# Fitting an antibody to the helices and loops of NspV

How does an antibody cover exposed leucines, prolines and aromatic rings while satisfying the polar and charged groups beside them? That is the problem posed by this site on NspV, a type II restriction enzyme from Nostoc sp. All structures and binding effects here are computed and would need experimental confirmation.

Target: TILTIEALRTEAAIFSAAESIHPEPLLYGVTDGKAVGTYIEQKFRLYLKEHYEFVQGNSASGIDFPGLLVDVKVTSIRQPQSSCPFKSARQKIFGLGYSLLIFVYDKIDNSTNRTATLNILHTIYVSAERTADFQMTRGIRNILANEGNKDDLIAFMSDRNLPVDEIEAGNVADEILRNPPMQGFLTISNALQWRLQYGRVIERAGQEDGILTVYRNNP

Starting antibody Fv: VH: QVQLVESGGGVVQPGRSLRLSCTASGFTFSIYFMHWVRQAPAKGLEWVAVIWDDGSIKYYADSVKGRFTFSRDNSQDTLYLQLNSLRPEDTAVYYCARHPLNMGPYGAFDIWGQGTMVTVSS VL: AIRMTQSPSSFSASTGDRVTITCRASQDIRNYVAWYQQKSGKAPKFLIYAASTLQSGVPSRFSGSGSGTDFTLTINSLQSEDFATYYCQQYFSTPFTFGQGTRVEIT

The predicted pose of the binder on its target:
Amino acid sequence: TILTIEALRTEAAIFSAAESIHPEPLLYGVTDGKAVGTYIEQKFRLYLKEHYEFVQGNSASGIDFPGLLVDVKVTSIRQPQSSCPFKSARQKIFGLGYSLLIFVYDKIDNSTNRTATLNILHTIYVSAERTADFQMTRGIRNILANEGNKDDLIAFMSDRNLPVDEIEAGNVADEILRNPPMQGFLTISNALQWRLQYGRVIERAGQEDGILTVYRNNP
Amino acid sequence: QVQLVESGGGVVQPGRSLRLSCTASGFTFSIYFMHWVRQAPAKGLEWVAVIWDDGSIKYYADSVKGRFTFSRDNSQDTLYLQLNSLRPEDTAVYYCARHPLNMGPYGAFDIWGQGTMVTVSS
Amino acid sequence: AIRMTQSPSSFSASTGDRVTITCRASQDIRNYVAWYQQKSGKAPKFLIYAASTLQSGVPSRFSGSGSGTDFTLTINSLQSEDFATYYCQQYFSTPFTFGQGTRVEIT
Repeated sequence: TILTIEALRTEAAIFSAAESIHPEPLLYGVTDGKAVGTYIEQKFRLYLKEHYEFVQGNSASGIDFPGLLVDVKVTSIRQPQSSCPFKSARQKIFGLGYSLLIFVYDKIDNSTNRTATLNILHTIYVSAERTADFQMTRGIRNILANEGNKDDLIAFMSDRNLPVDEIEAGNVADEILRNPPMQGFLTISNALQWRLQYGRVIERAGQEDGILTVYRNNP
Repeated sequence: QVQLVESGGGVVQPGRSLRLSCTASGFTFSIYFMHWVRQAPAKGLEWVAVIWDDGSIKYYADSVKGRFTFSRDNSQDTLYLQLNSLRPEDTAVYYCARHPLNMGPYGAFDIWGQGTMVTVSS
Repeated sequence: AIRMTQSPSSFSASTGDRVTITCRASQDIRNYVAWYQQKSGKAPKFLIYAASTLQSGVPSRFSGSGSGTDFTLTINSLQSEDFATYYCQQYFSTPFTFGQGTRVEIT
């Protein structure tokens, strides 16, 4: 069966419920969030391979499901963030260029059994156009609502230290005027790579178009 | 064909070292967790160690902890087990085994090599 | 470590017999049990995981059952190729452990 975004979301919910009660002996005592994330991402992909056909991600593509333009992120509820490669400053305005499927866990170690359980508290699908930076898109949308021009947009991007040169800033400003961005809901900060923070999408899941609750653990 | 082939076994004196190898073929080696399991002559099976797909995390049975070192080279589809400070009770056939990731419960071994014999005697 | 105790340690059977092998865990391990078949001089062959799920290619005469602490492997109509030693294994917690084995011999 060919994997669709609808099937991906359905299977992610089933996987989240099962993983939330599944003791993991190999995760016991693992404190590295990157290691936990990699383990669960790979387990989820292989779970899907049993029934679905899809193009798998690799280092060249940079995302887990390149045929669907979806990347999987696994993060702790205690500090719900991850990183991704910087491709363009446009990503803070127009989105990452792909959608996110985010598993948010609370890892509980059981010292008696020497197992860990990843209690998946939230699984969230964020459509590509909602993956832009909240503050950047809010400021831009405010400028447009107040009938700001190209120079106003360039000044705003400069004031916020968007990493673009003068030519690129002009091109981005022209693009904004032609195709105003949607409100983004990530916090994206500059570093060697983008740091993506998910607090707002966790709060707003199910309340915004393009920010869908896939799974929520009900205590 | 999915295959695991062990090598490097032999007869050694107590206190000596050996290095076992396991070469994989027929599957994408770099995405699988791998194990070593041993079997003493006319005895049952004993789990020895596991290594994560990227080699970053390893767990060992208490009987070998501190003496054995598990590693992998994903560019050559090969596992290594360095056996140091060998004891007579380490005498066994050593199997490498694949951890099937497409099952709900992990930790069962779906593919085994033919084994390589290690004999430790004075 | 979780102890897996198999019974019986051996028994004799004829082709066509129904064979039952039991395995008891020293603590609740849910369904984290696998079963293996091993013939003399060969590597173990994977039969069953999750206590009851047959691995692809395993004949339907093999079945597994149980959860918690008590598990059973059943061979419904023993064939000549089934004379072997059978092991249960827990994969609930490291160190992963095996039962001591049950040898099924020809009468």

Binder residues are marked HC (heavy chain) or LC (light chain), and unmarked residues belong to the target. Numbering is sequential along each chain. Each design is built from the best so far, called the reference, and compared with it.

## LC Phe92Lys

Q: Is LC Phe92Lys predicted to bind more strongly or more weakly than the starting design?

A: More weakly. LC Phe92 rests against Pro23, Asn113 and Thr115, whereas the lysine variant has no reliable placement on the target. A flexible, charged chain is probably a poor replacement for that ring. Phenylalanine stays.

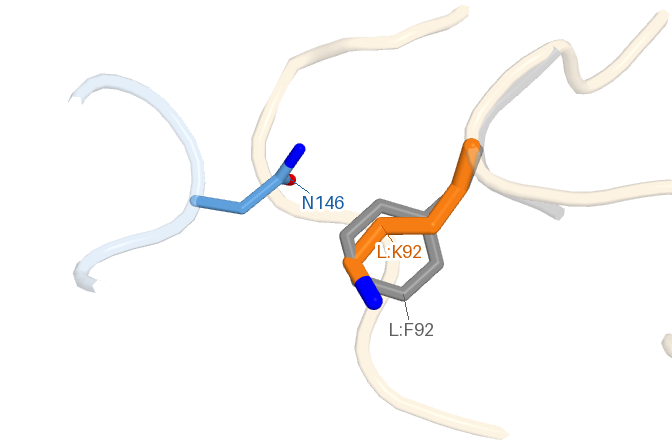
LC Phe92Lys near Asn146, with the old binder laid onto the new pose, the old side chain gray, the new one orange and the target blue. Only one of the repeated predictions is pictured each time, with dashes for its possible hydrogen bonds; the text counts only contacts that most of the models share.

## LC Thr94Glu

Q: Is LC Thr94Glu expected to increase affinity?

A: No, a decrease is expected. LC Thr94 hydrogen-bonds to Arg114 through both backbone and side chain. Glutamate looks like a natural partner for arginine, yet the modelled complex becomes uncertain, suggesting that geometry matters more here than charge. Threonine stays.

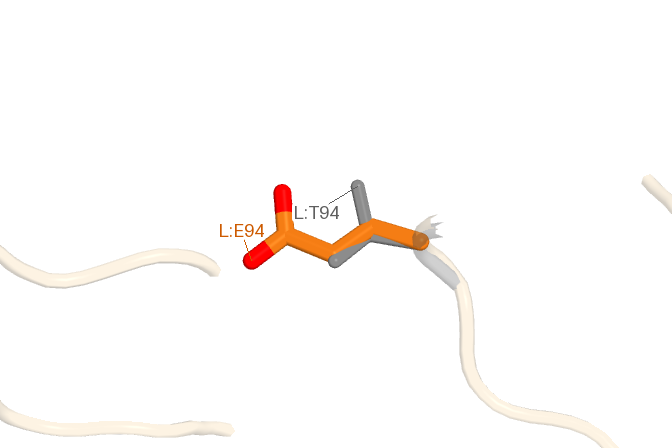
LC Thr94Glu, with the old binder laid onto the new pose and no target residue close enough to draw.

## HC Asp53Trp

Q: Is the predicted effect of HC Asp53Trp enhancing, neutral or detrimental?

A: Strongly enhancing. Aspartate in this CDR-H2 position hydrogen-bonds to Gln42, while tryptophan lies across Thr38, Tyr39 and Gln42. HC Met103 also gains contact with Phe15, Ala18 and Tyr47. Burying more helical surface plausibly outweighs the lost bond. This design becomes the reference.

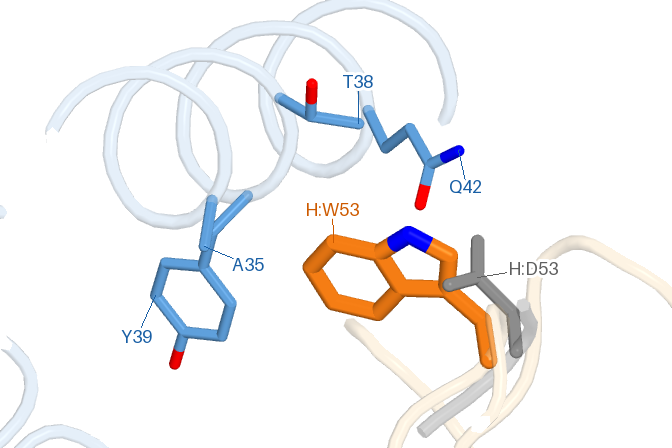
HC Asp53Trp with Ala35, Thr38, Tyr39 and Gln42.

## HC Trp53Arg

Q: What is the likely effect of HC Trp53Arg?

A: A large predicted loss in binding. Tryptophan covers Thr38, Tyr39 and Gln42, but arginine yields no dependable complex. Its charged tip may be costly to bury against these uncharged residues. The reference keeps tryptophan.

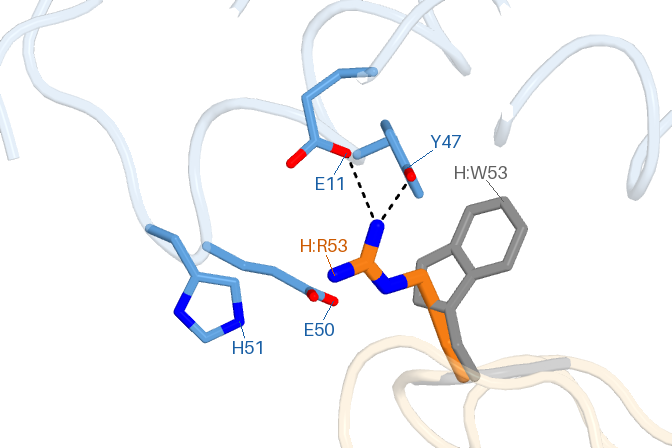
HC Trp53Arg near Glu11, Tyr47, Glu50 and His51, with the old binder laid onto the new pose.

## HC His99Arg

Q: Relative to the reference, is HC His99Arg modelled as a tighter or looser binder?

A: Slightly looser. This CDR-H3 position trades contact with Leu26 for a salt bridge to Glu24, and HC Tyr59 also loses its hold on Leu26. Uncovering the leucine may cost more than the charge pair returns. Histidine stays.

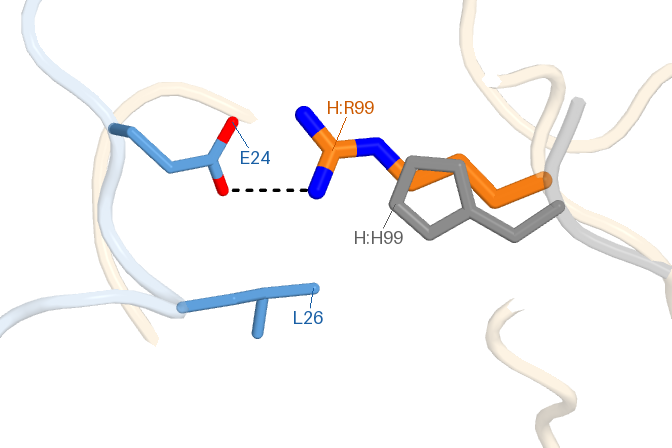
HC His99Arg with Glu24 and Leu26.

## HC Trp53Tyr

Q: Is HC Trp53Tyr predicted to be a stronger or weaker binder than the reference?

A: Much weaker. Tryptophan's fit along Thr38, Tyr39 and Gln42 gives way to an uncertain arrangement, so contacts cannot explain the loss. An aromatic ring alone is apparently not enough. The reference stands.

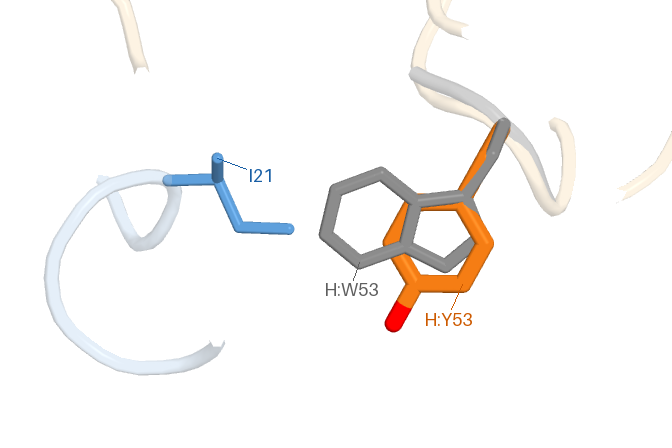
HC Trp53Tyr near Ile21, with the old binder laid onto the new pose.

## HC Trp53His

Q: Is HC Trp53His expected to increase affinity?

A: Yes, a slight increase is expected. Histidine still meets Thr38 and Gln42 but lets go of Tyr39, and HC Leu101 loses Leu46. The compact, polar ring may suit its polar neighbours, though the contacts do not explain the gain. This is the new reference.

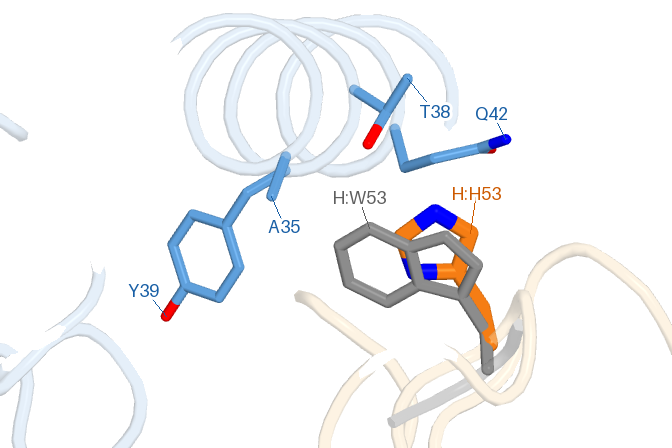
HC Trp53His with Ala35, Thr38, Tyr39 and Gln42.

## LC Tyr32His + LC Ser93Glu

Q: Is the computed effect of LC Tyr32His + LC Ser93Glu enhancing, neutral or detrimental?

A: Strongly detrimental. In the reference, LC Tyr32 leans on Pro23 and hydrogen-bonds to its backbone and to His22, while LC Ser93 bonds to the Asn113 backbone. The variant has no well-defined binding mode. These bonds probably need side chains of the right reach, but either substitution could be responsible. Neither is kept.

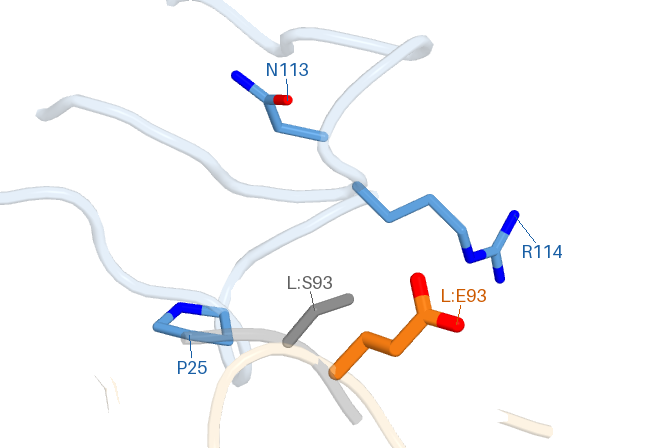
LC Ser93Glu with Pro25, Asn113 and Arg114.

## HC Asn102Val + LC Phe92Thr

Q: What is the likely effect of HC Asn102Val + LC Phe92Thr?

A: A predicted loss in binding. HC position 102 only grazes the target with either residue. LC Thr92 makes a backbone hydrogen bond to Thr115, but the ring's packing disappears, as does the bond from LC Ser93 to Asn113. That fits a preference for phenylalanine, although this pair does not isolate it. Both are dropped.

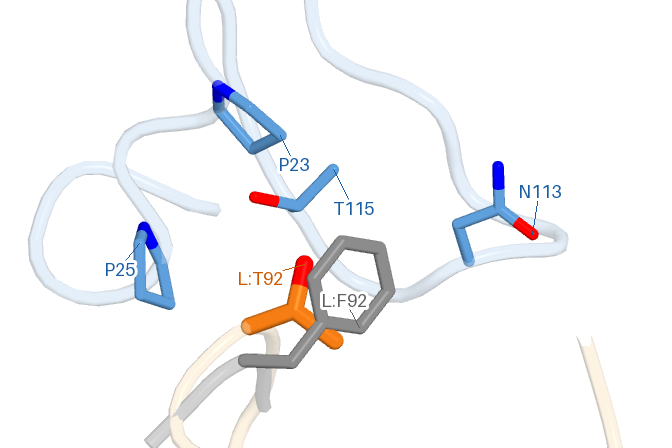
LC Phe92Thr with Pro23, Pro25, Asn113 and Thr115.

## HC Trp52Phe + HC Asn102Ile

Q: Is HC Trp52Phe + HC Asn102Ile predicted to bind more tightly or more loosely than the reference?

A: More loosely. HC Trp52 touches Leu27, Val30, Ala35 and Tyr39 and bonds to the Leu26 backbone, whereas phenylalanine reaches only Leu26 and Leu27. HC Ile102 settles against Leu46, and HC His53 loses Gln42. The loss cannot be assigned to one substitution, and neither carries forward.

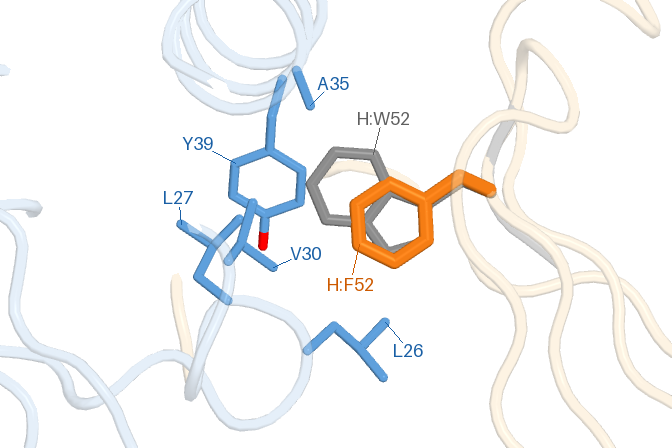
HC Trp52Phe with Leu26, Leu27, Val30, Ala35 and Tyr39.

## HC Ile31Asp + HC Asn102Arg

Q: Is HC Ile31Asp + HC Asn102Arg modelled as a stronger or weaker binder than the reference?

A: Stronger. Isoleucine in CDR-H1 simply rests on Gln42. Aspartate hydrogen-bonds to it, forms a salt bridge with Arg45 and touches Leu46, while HC Arg102 only brushes Lys43. The new polar pairing is a plausible cause, but the gain belongs to the two substitutions together. Both enter the reference.

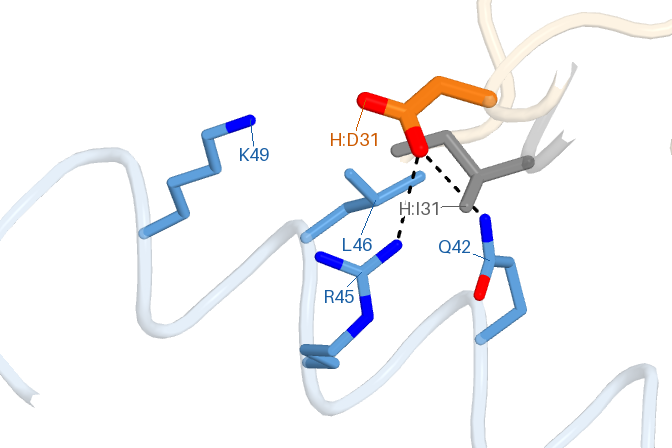
HC Ile31Asp with Gln42, Arg45, Leu46 and Lys49.

## HC Leu101Phe

Q: Is HC Leu101Phe expected to increase affinity?

A: No, a slight decrease is expected. Phenylalanine keeps leucine's contacts with Tyr39, Gln42 and Lys43 and adds Leu46, but HC Tyr59 loses its bond to the Tyr28 backbone. The extra bulk may shift the fit elsewhere. Leucine stays.

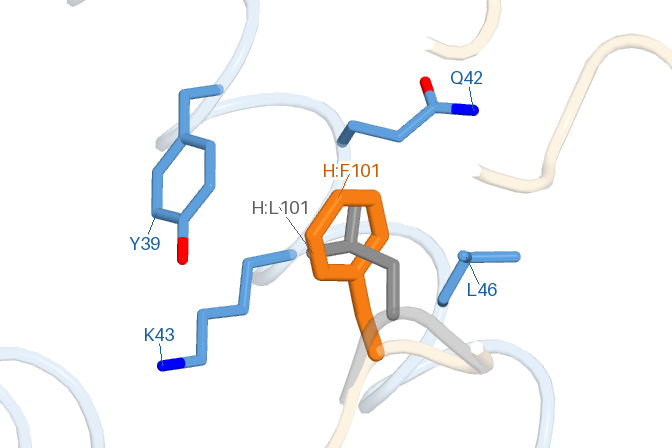
HC Leu101Phe with Tyr39, Gln42, Lys43 and Leu46.

## HC Asp31Tyr + HC Trp52Phe

Q: Is the predicted effect of HC Asp31Tyr + HC Trp52Phe enhancing, neutral or detrimental?

A: About neutral. HC Tyr31 lies against Gln42 and Leu46 and replaces the Arg45 salt bridge with a hydrogen bond. HC Phe52 gains Leu26 and gives up Ala35 and Tyr39, which HC His53 picks up. Gains and losses may cancel, and the reference is unchanged.

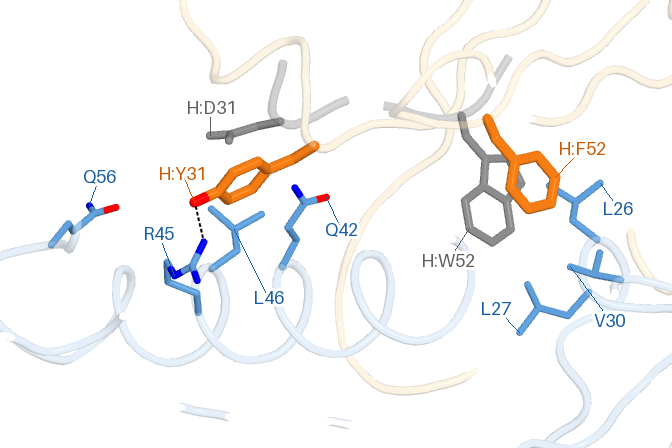
HC Asp31Tyr + HC Trp52Phe with target residues including Leu26, Leu27, Val30, Gln42, Arg45 and Leu46.

## HC Trp52Ala

Q: What is the likely effect of HC Trp52Ala?

A: A slight predicted gain in binding. Tryptophan touches Leu27, Val30, Ala35 and Tyr39, while alanine makes no lasting contact. However, HC Asp54 now hydrogen-bonds to Thr38 and HC Ser56 meets Ala35, suggesting that less bulk lets CDR-H2 settle against the helix. Alanine is kept.

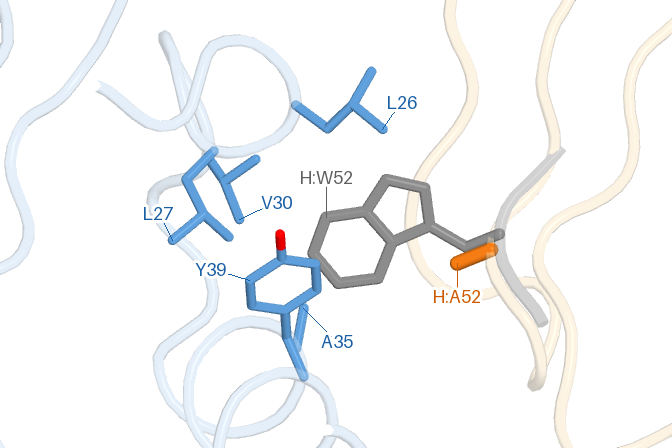
HC Trp52Ala with Leu26, Leu27, Val30, Ala35 and Tyr39.

## HC Ile31Asp + HC Trp52Ala + HC Asp53His + HC Asn102Arg

The best design overall carries these substitutions. Its interface is modelled with confidence, and its predicted binding is far better than that of the start.

Final sequence: VH: QVQLVESGGGVVQPGRSLRLSCTASGFTFSDYFMHWVRQAPAKGLEWVAVIAHDGSIKYYADSVKGRFTFSRDNSQDTLYLQLNSLRPEDTAVYYCARHPLRMGPYGAFDIWGQGTMVTVSS VL: AIRMTQSPSSFSASTGDRVTITCRASQDIRNYVAWYQQKSGKAPKFLIYAASTLQSGVPSRFSGSGSGTDFTLTINSLQSEDFATYYCQQYFSTPFTFGQGTRVEIT

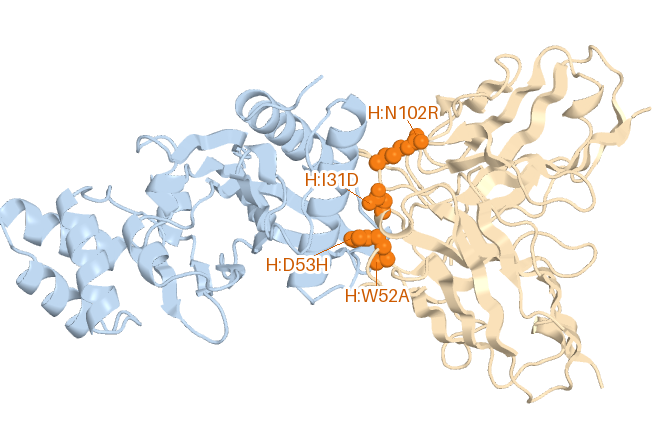
The whole final complex, with the target pale blue, the binder pale orange and side chains that differ from the start as orange spheres.

## What this target wants from a binder

Along the target's helices, the predictions favor histidine or tryptophan at HC 53 against Thr38 and Gln42, and a small residue at HC 52 when histidine is its neighbour. They also favor HC Asp31, introduced together with HC Arg102, which pairs with Arg45 and Lys49 in the final model. HC Leu101 and HC Met103 supply nonpolar packing, while HC Phe33, HC Tyr59 and LC Phe96 cover Leu26.

At the target's loops, they favor keeping the ring of LC Phe92 on Pro23, along with the uncharged hydrogen bonders LC Tyr32, LC Ser93 and LC Thr94.

They argue against arginine or tyrosine at HC 53, lysine at LC 92 and glutamate at LC 94, and more mildly against arginine at HC 99 and phenylalanine at HC 101. In these models, a new contact has to be weighed against what it disturbs elsewhere.